# Fitting a nanobody to an excisionase family protein

The surface covered by this nanobody is largely helical, a patch of aromatic and aliphatic side chains accompanied by several charged ones. It belongs to an excisionase family DNA binding protein from Neorhizobium alkalisoli.

Target sequence: MTLLSDEIIDGDLLMGAPAIAKFLGVTQRQVYRLTYEKIVPHFKLGGTVAARRSSLSAWMKQAEARAAA

Starting nanobody: QVQLQESGGGLVQAGGSLTLSCAVSGLVEDLFQYGWFRQAPGKEREFVAAIVAIGGSTYYTDSVKGRFTISRDNAKNTVFLQMNSLKPEDTAVYYCAASDRLDYDRVRSVSGYNYWGQGTQVTVSS

This is the structural model for those sequences.
Amino acid sequence: MTLLSDEIIDGDLLMGAPAIAKFLGVTQRQVYRLTYEKIVPHFKLGGTVAARRSSLSAWMKQAEARAAA
Amino acid sequence: QVQLQESGGGLVQAGGSLTLSCAVSGLVEDLFQYGWFRQAPGKEREFVAAIVAIGGSTYYTDSVKGRFTISRDNAKNTVFLQMNSLKPEDTAVYYCAASDRLDYDRVRSVSGYNYWGQGTQVTVSS
């Protein structure tokens, strides 16, 4: 079945702090700080922190552009 | 909590190279960004280079681009500054800095860092 959303990307969902930490290149403790302080895009799935790779990548590009200015 | 110790400074002739090291100890898992700053006599401390933990992005002041490279070895908790093609105007005390906050707006600013080393002298003779 073809999903109607053209935005479903296989493997885009990062479930849990370990997966997010690996993607961002930081520690799990740092992931909990980043999400608690609402610095990076994230959401909760039943109490588990989650994020999309695409959202984190977009956020990083925007943040890096601000730092270059 | 966090201690930074610079090493590798010294006297070098113009055109030469030096590698500065910054050993980071203590609560190193709290740190999100690292920087090198320098201060020449009678001048304010100025930004040289920075590296951010997320994505490993690097930033340089214009006068050192292409000559200096910042890097980090996570296994050794050490930040490096490779300085090539050194000029007399690079003479300064070089300071390693780190922050436990991720602040992209202040990555190039002294105010973006709350941990500092004591500095290492780099002198470039003509």
């Amino acid at each position: 079945m073809t999903l109607l959303s053209d935005e479903i990307i296989d493997g885009d969902l990062l479930m849990g702090a370990p997966a997010i930490a690996k993607f961002l290149g930081v520690t799990q403790r740092q992931v909990y700080r980043l999400t608690y302080e609402k610095i990076v895009p994230h959401f909760k799935l039943g109490g588990t922190v989650a994020a999309r790779r695409s959202s984190l990548s977009a956020w990083m590009k925007q943040a890096e552009a601000r730092a270059a200015a | 909590q966090v201690q930074l110790q610079e090493s590798g400074g010294g006297l070098v002739q113009a055109g030469g190279s030096l590698t500065l090291s910054c050993a980071v100890s203590g609560l190193v898992e709290d740190l999100f960004q690292y920087g090198w700053f320098r201060q020449a006599p009678g001048k304010e401390r100025e930004f040289v280079a920075a590296i951010v933990a997320i994505g490993g992005s690097t930033y340089y002041t214009d006068s050192v681009k292409g000559r200096f490279t910042i890097s980090r070895d996570n296994a050794k908790n050490t930040v490096f500054l490779q300085m090539n093609s050194l000029k007399p105007e690079d003479t300064a005390v070089y300071y390693c800095a780190a922050s436990d906050r991720l602040d992209y707006d202040r990555v190039r600013s002294v105010s973006g860092y709350n941990y500092w080393g004591q500095g290492t002298q780099v002198t470039v003779s003509s």

Every structure and outcome here reflects a computed view of the interface, with nothing measured at the bench. Each trial compared one swap with the parent sequence, meaning the best design up to that point. Residues are numbered sequentially along each chain, without an antibody numbering scheme.

## Trial 1: G55R

Under G55R, the binder's predicted affinity moved sharply upward. The starting nanobody, with glycine at this CDR2 position, could not be placed reliably on the target. Arg55 hydrogen-bonded to the backbone of target Phe23, made a main-chain-to-main-chain hydrogen bond with target Leu24 and lay against target Met60. A long side chain ending in hydrogen-bond donors may have anchored the loop, and replacing glycine may also have stiffened it. This variant became the parent sequence.

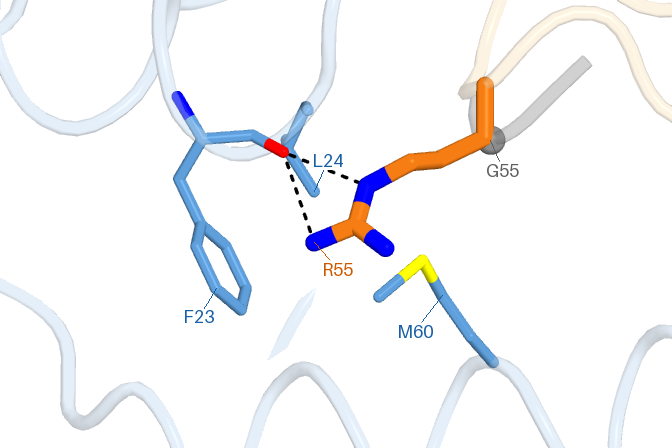
G55R is shown with target Phe23, Leu24 and Met60, with old side chains in gray, new ones in orange and target residues in blue throughout the close-ups. These views use one predicted model apiece and draw its polar contacts as dashes; the description keeps to bonds found in a majority of the models.

## Trial 2: R55K

With R55K in place, the binder was predicted to hold the target about equally well. Lysine reproduced the contacts with target Phe23, Leu24 and Met60, although neighboring binder Ile54 came away from Leu24. Either long, positive side chain seemed to serve, and Arg55 stayed.

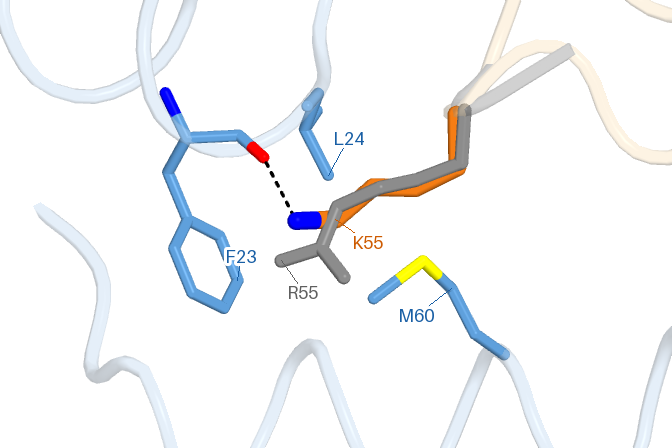
R55K is shown beside target Phe23, Leu24 and Met60.

## Trial 3: R55E

When it came to R55E, modelled binding got far worse. The complex that had set Arg55 against target Phe23, Leu24 and Met60 gave way to an uncertain placement. Glutamate's carboxylate cannot donate a hydrogen bond to a backbone carbonyl, as arginine and lysine can, which may explain the difference. The swap was dropped.

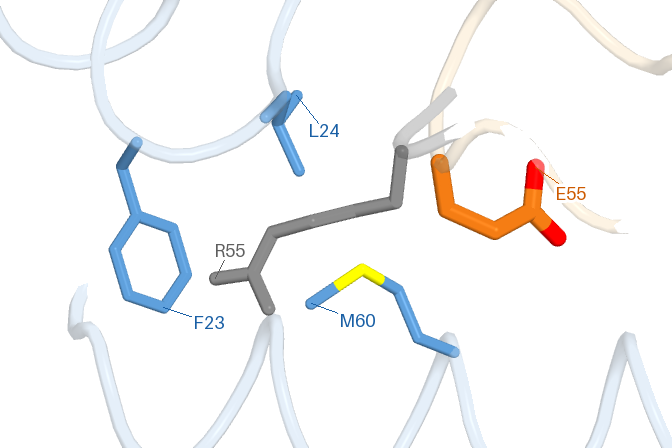
R55E appears with target Phe23, Leu24 and Met60.

## Trial 4: V107L

V107L brought no appreciable change in predicted binding. In CDR3, Val107 had rested on target Ala67, which leucine only grazed. Binder Ile54 also lost its packing with target Leu24, as did binder Tyr104 with target Glu64. These losses apparently cost little here, but with nothing gained, valine remained.

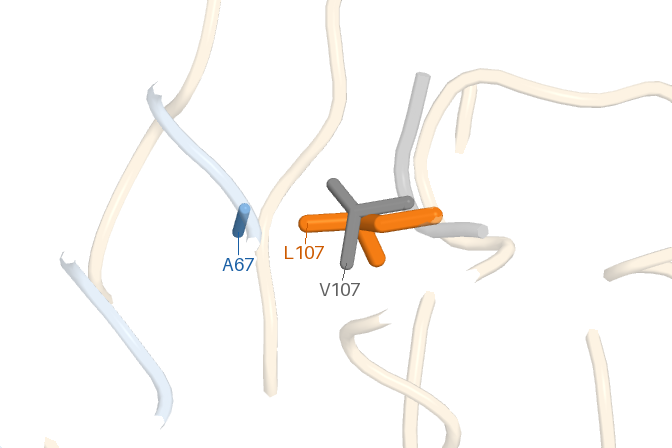
V107L is shown near target Ala67.

## Trial 5: D30Q

The D30Q variant's affinity was estimated to be lower than that of the parent sequence. Asp30 in CDR1 had formed a salt bridge with target Arg29 and a backbone hydrogen bond to target Arg33. Neutral glutamine preserved only the backbone bond, suggesting that the charge pairing mattered beside this basic stretch of helix. Asp30 was retained.

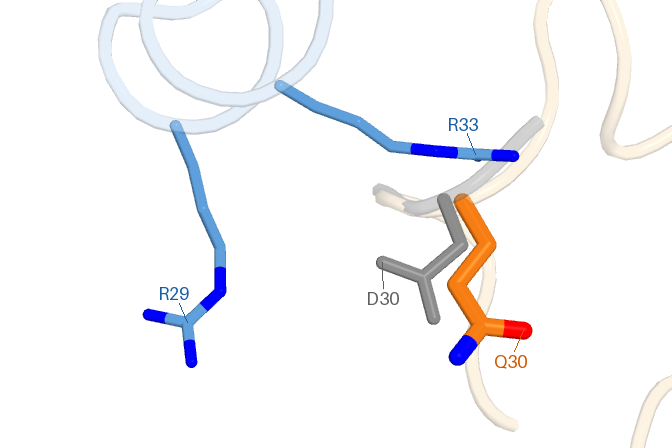
D30Q is drawn with target Arg29 and Arg33.

## Trial 6: I54F

I54F was predicted to weaken the complex greatly. Ile54 in CDR2 had nestled among target Leu24, Trp59 and Met60, whereas the phenylalanine variant had no dependable binding geometry. Both side chains are hydrophobic, so the likely problem was shape, with a rigid ring too bulky for the space. Isoleucine stayed.

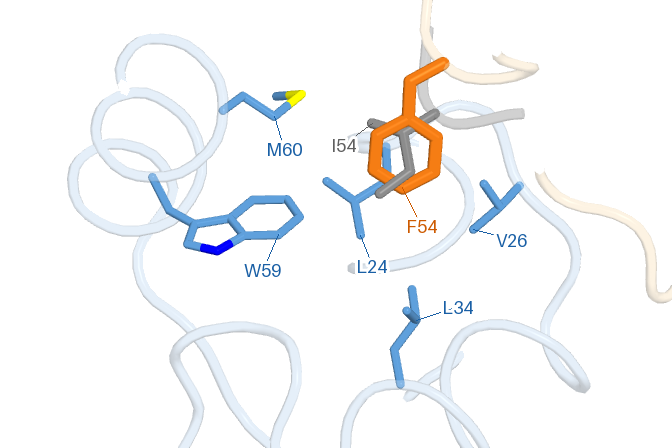
I54F is shown among target Leu24, Val26, Leu34, Trp59 and Met60.

## Trial 7: L102M

Under L102M, the computed affinity hardly moved. Leu102 in CDR3 had only brushed target Leu34, Ile39 and Trp59, while methionine settled against Ile39. Trading several glancing contacts for a closer one appeared to be an even exchange, and the parent sequence kept leucine.

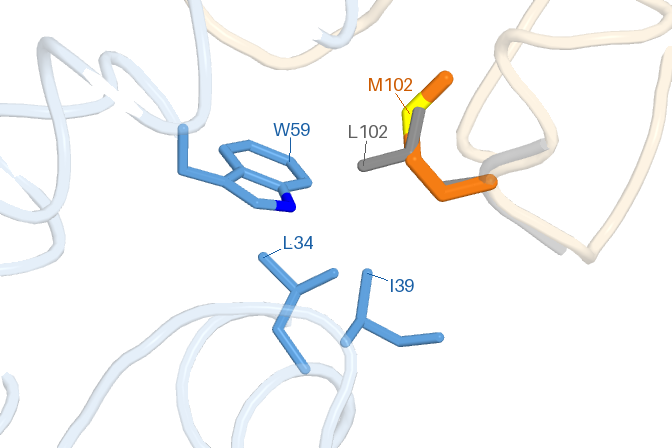
L102M appears alongside target Leu34, Ile39 and Trp59.

## Trial 8: Y104W

With Y104W in place, the nanobody was predicted to bind far worse. Tyr104 in CDR3 had lain across target Trp59, Ala63, Glu64 and Ala67. Tryptophan kept all but Glu64, against which binder Ser57 now packed. The larger indole may have fitted this helical face poorly, though the contact changes were modest for so large a drop. Tyrosine was retained.

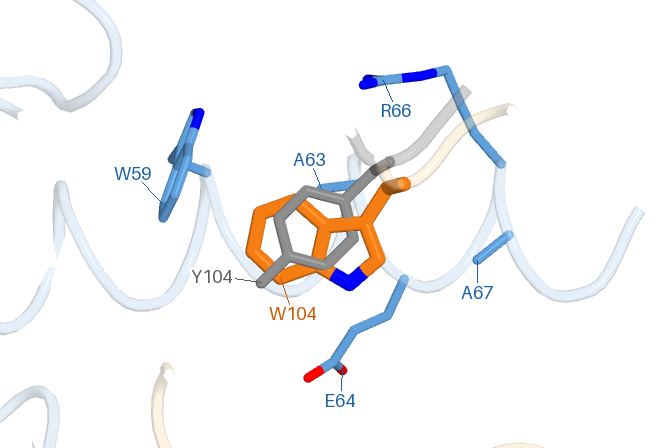
Y104W is shown with target Trp59, Ala63, Glu64, Arg66 and Ala67.

## Trial 9: D105S

As for D105S, modelled binding stayed about where it was. Asp105 in CDR3 had made a salt bridge with target Arg66, which serine scarcely reached, and binder Ile54 lost its packing against target Leu24. The salt bridge thus seemed dispensable in this setting, perhaps because water competes well for such charges. The parent sequence was left as it was.

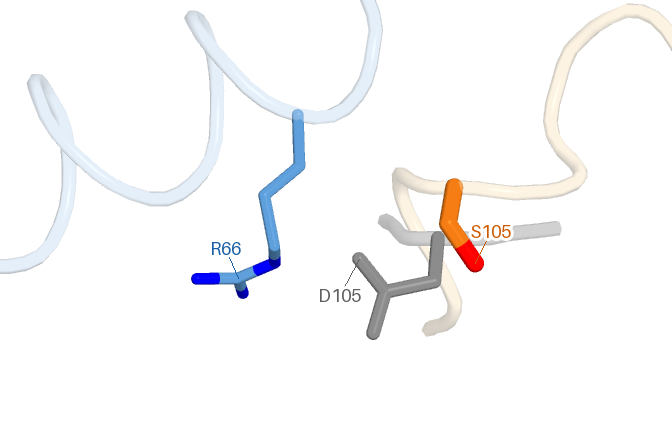
D105S is drawn beside target Arg66.

## Trial 10: V107M

V107M gave a worse predicted binder. Methionine made only marginal contact with target Ala67, where valine had fitted closely. Leucine had loosened the same contact without penalty, so the contacts alone did not explain this result. Val107 stayed.

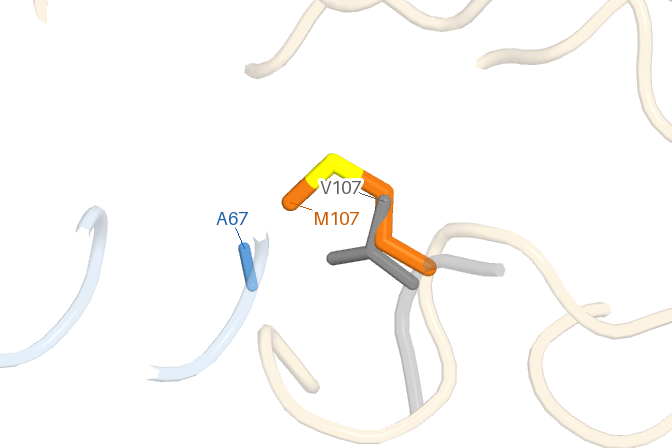
V107M appears next to target Ala67.

## Trial 11: Y59H

The Y59H variant's affinity was estimated to be higher than that of the parent sequence. Binder Tyr59, in CDR2, had leaned on target Ala67. Histidine preserved that contact and added a hydrogen bond to target Glu64, probably because its smaller ring placed a donor where the carboxylate could meet it. The parent sequence now carried G55R/Y59H.

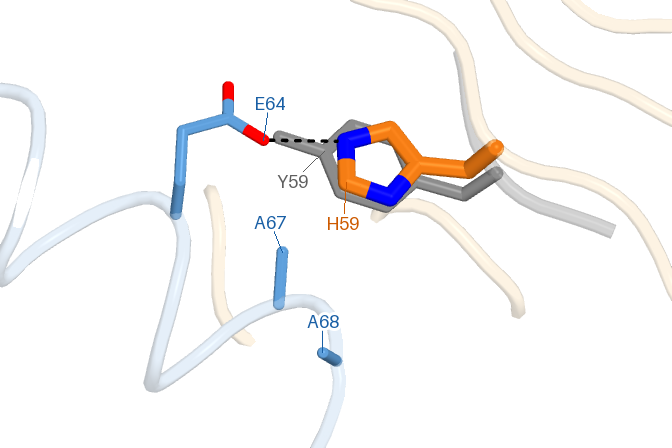
Y59H is shown with target Glu64, Ala67 and Ala68.

## Trial 12: D105Q

D105Q was predicted to weaken the complex substantially. Glutamine reduced the salt bridge with target Arg66 to a faint touch. Binder Ser57 and His59 both lost hydrogen bonds to target Glu64, and binder Val107 came off target Ala67. New packing, of binder Ser57 on target Glu64 and binder Leu102 on target Trp59, did not compensate.

Since serine had been tolerated here, albeit before Y59H, the wider disturbance was a likelier cause than the missing charge alone. Asp105 was kept.

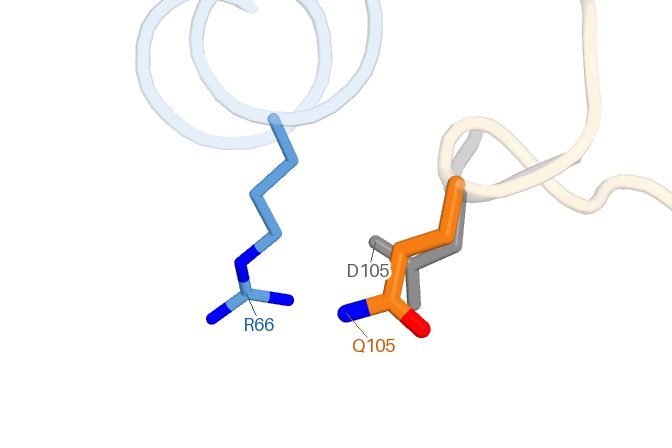
D105Q is shown near target Arg66.

## Trial 13: H59K

Under H59K, predicted affinity moved steeply downward. Lysine merely skimmed target Glu64 and Ala67, giving up histidine's hydrogen bond and packing, while binder Glu29 stopped resting against target Arg29. A positive charge near the glutamate was apparently no substitute for a well-placed ring, and His59 remained.

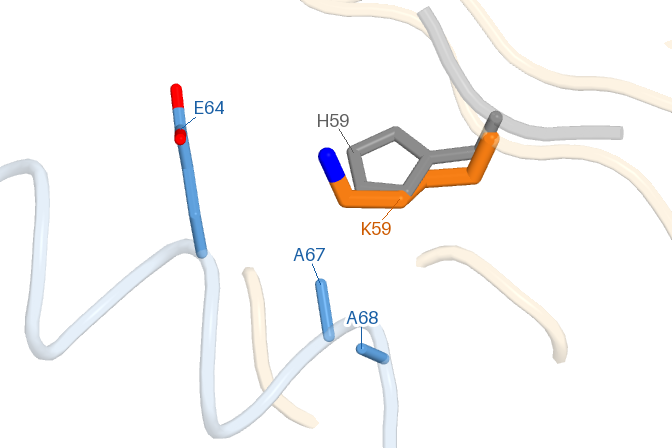
H59K is drawn with target Glu64, Ala67 and Ala68.

## Trial 14: F32L

With F32L in place, the modelled nanobody bound far more poorly. Phe32 in CDR1 had covered target Gln30, Arg33 and Leu34, and with leucine no convincing complex emerged. The broad, flat ring probably spanned these neighboring helical turns in a way that a smaller, branched side chain could not. The swap was discarded.

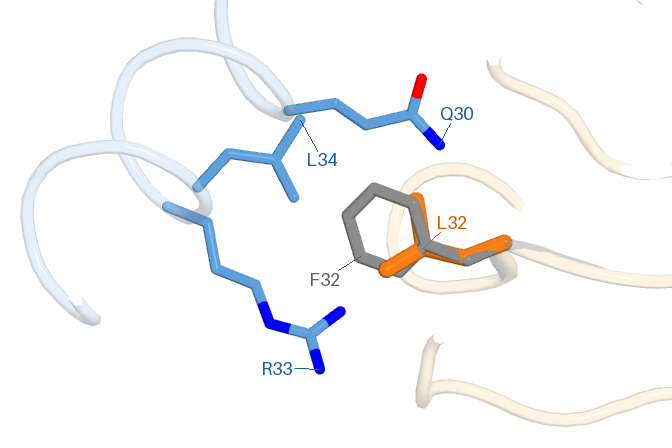
F32L appears with target Gln30, Arg33 and Leu34.

## Trial 15: Y104K

When it came to Y104K, computed binding got much worse. Without tyrosine lying along target Trp59, Ala63, Glu64 and Ala67, the nanobody's position became uncertain. Lysine might in principle have paired with the glutamate, but a flexible, charged chain was presumably a poor cover for this mostly nonpolar surface. Tyr104 stayed.

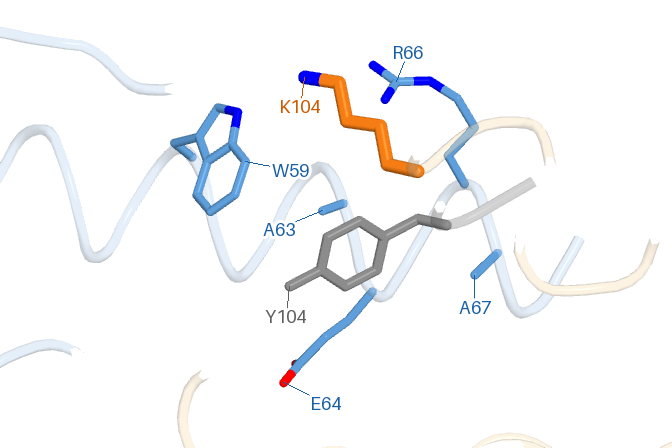
Y104K is shown alongside target Trp59, Ala63, Glu64, Arg66 and Ala67.

## Trial 16: S57R

S57R made for a better predicted binder. Ser57 in CDR2 had hydrogen-bonded to target Glu64, and arginine packed against that residue instead. A larger contact surface and a positive charge near the acid may both have helped, although no salt bridge was seen. The swap joined the parent sequence, giving G55R/S57R/Y59H.

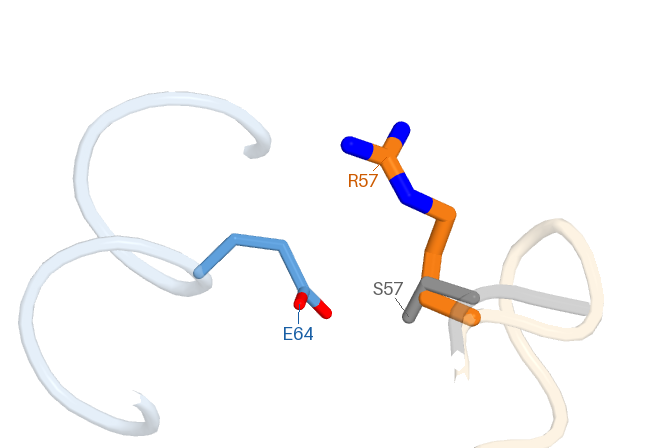
S57R is drawn next to target Glu64.

## Trial 17: Y104F

The Y104F variant's affinity was estimated to be far below that of the parent sequence. Phenylalanine still met target Trp59, Ala63 and Ala67 but no longer packed against Glu64. Binder His59 also lost its hydrogen bond to that glutamate, while binder Leu102 gained packing on target Trp59. Tryptophan had likewise lost the Glu64 contact, so tyrosine's hydroxyl may have helped organize this corner of the interface. Tyr104 was kept.

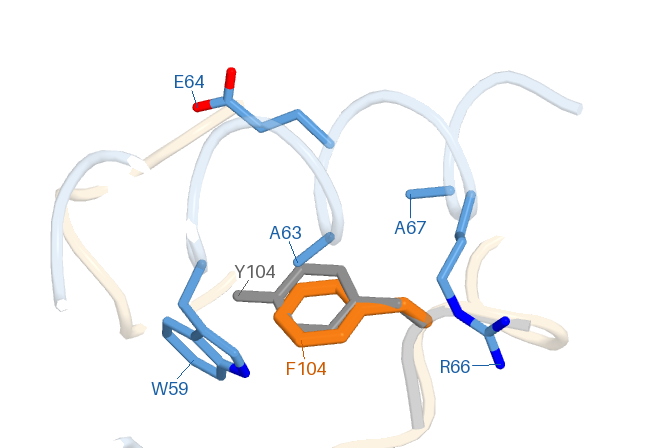
Y104F appears with target Trp59, Ala63, Glu64, Arg66 and Ala67.

## The G55R/S57R/Y59H design

The best design overall carried G55R/S57R/Y59H, all in CDR2. It had a confidently modelled interface and was predicted to bind far better than the starting nanobody.

Final sequence: QVQLQESGGGLVQAGGSLTLSCAVSGLVEDLFQYGWFRQAPGKEREFVAAIVAIRGRTHYTDSVKGRFTISRDNAKNTVFLQMNSLKPEDTAVYYCAASDRLDYDRVRSVSGYNYWGQGTQVTVSS

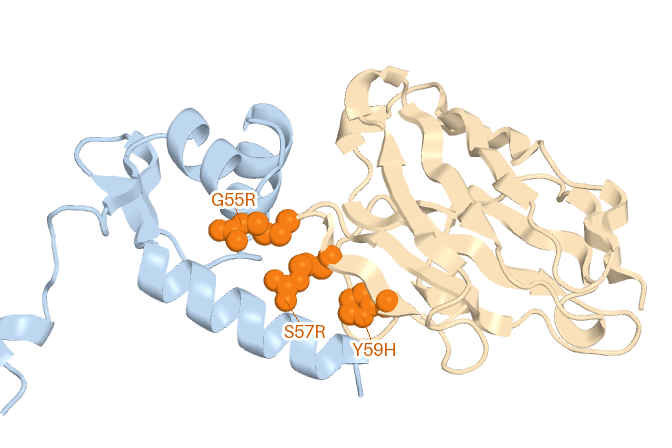
The whole final complex is shown with the target in pale blue, the binder in pale orange and the G55R/S57R/Y59H side chains as orange spheres.

## What this target wants from a binder

In CDR2, the predictions favored a long, positive hydrogen-bond donor at position 55, either arginine or lysine, to reach the backbone of target Phe23. Beside it, binder Ile54 suited the hydrophobic cluster of target Leu24, Trp59 and Met60. Target Glu64 was best served by the binder's Arg57, His59 and Tyr104, with the tyrosine also covering the adjacent helical face. In CDR1, the predictions favored the ring of Phe32 against target Gln30, Arg33 and Leu34, and an acidic Asp30 opposite target Arg29.

CDR3 allowed some latitude, accepting methionine at 102, serine at 105 or leucine at 107 without predicted gain, though glutamine at 105 and methionine at 107 were disfavored. Elsewhere in the binder, the predictions argued against glutamine at 30, leucine at 32, a bulky ring at 54, an acid at 55 and lysine at 59. At 104, even phenylalanine and tryptophan fell far short of tyrosine, so an aromatic ring alone did not appear to be enough.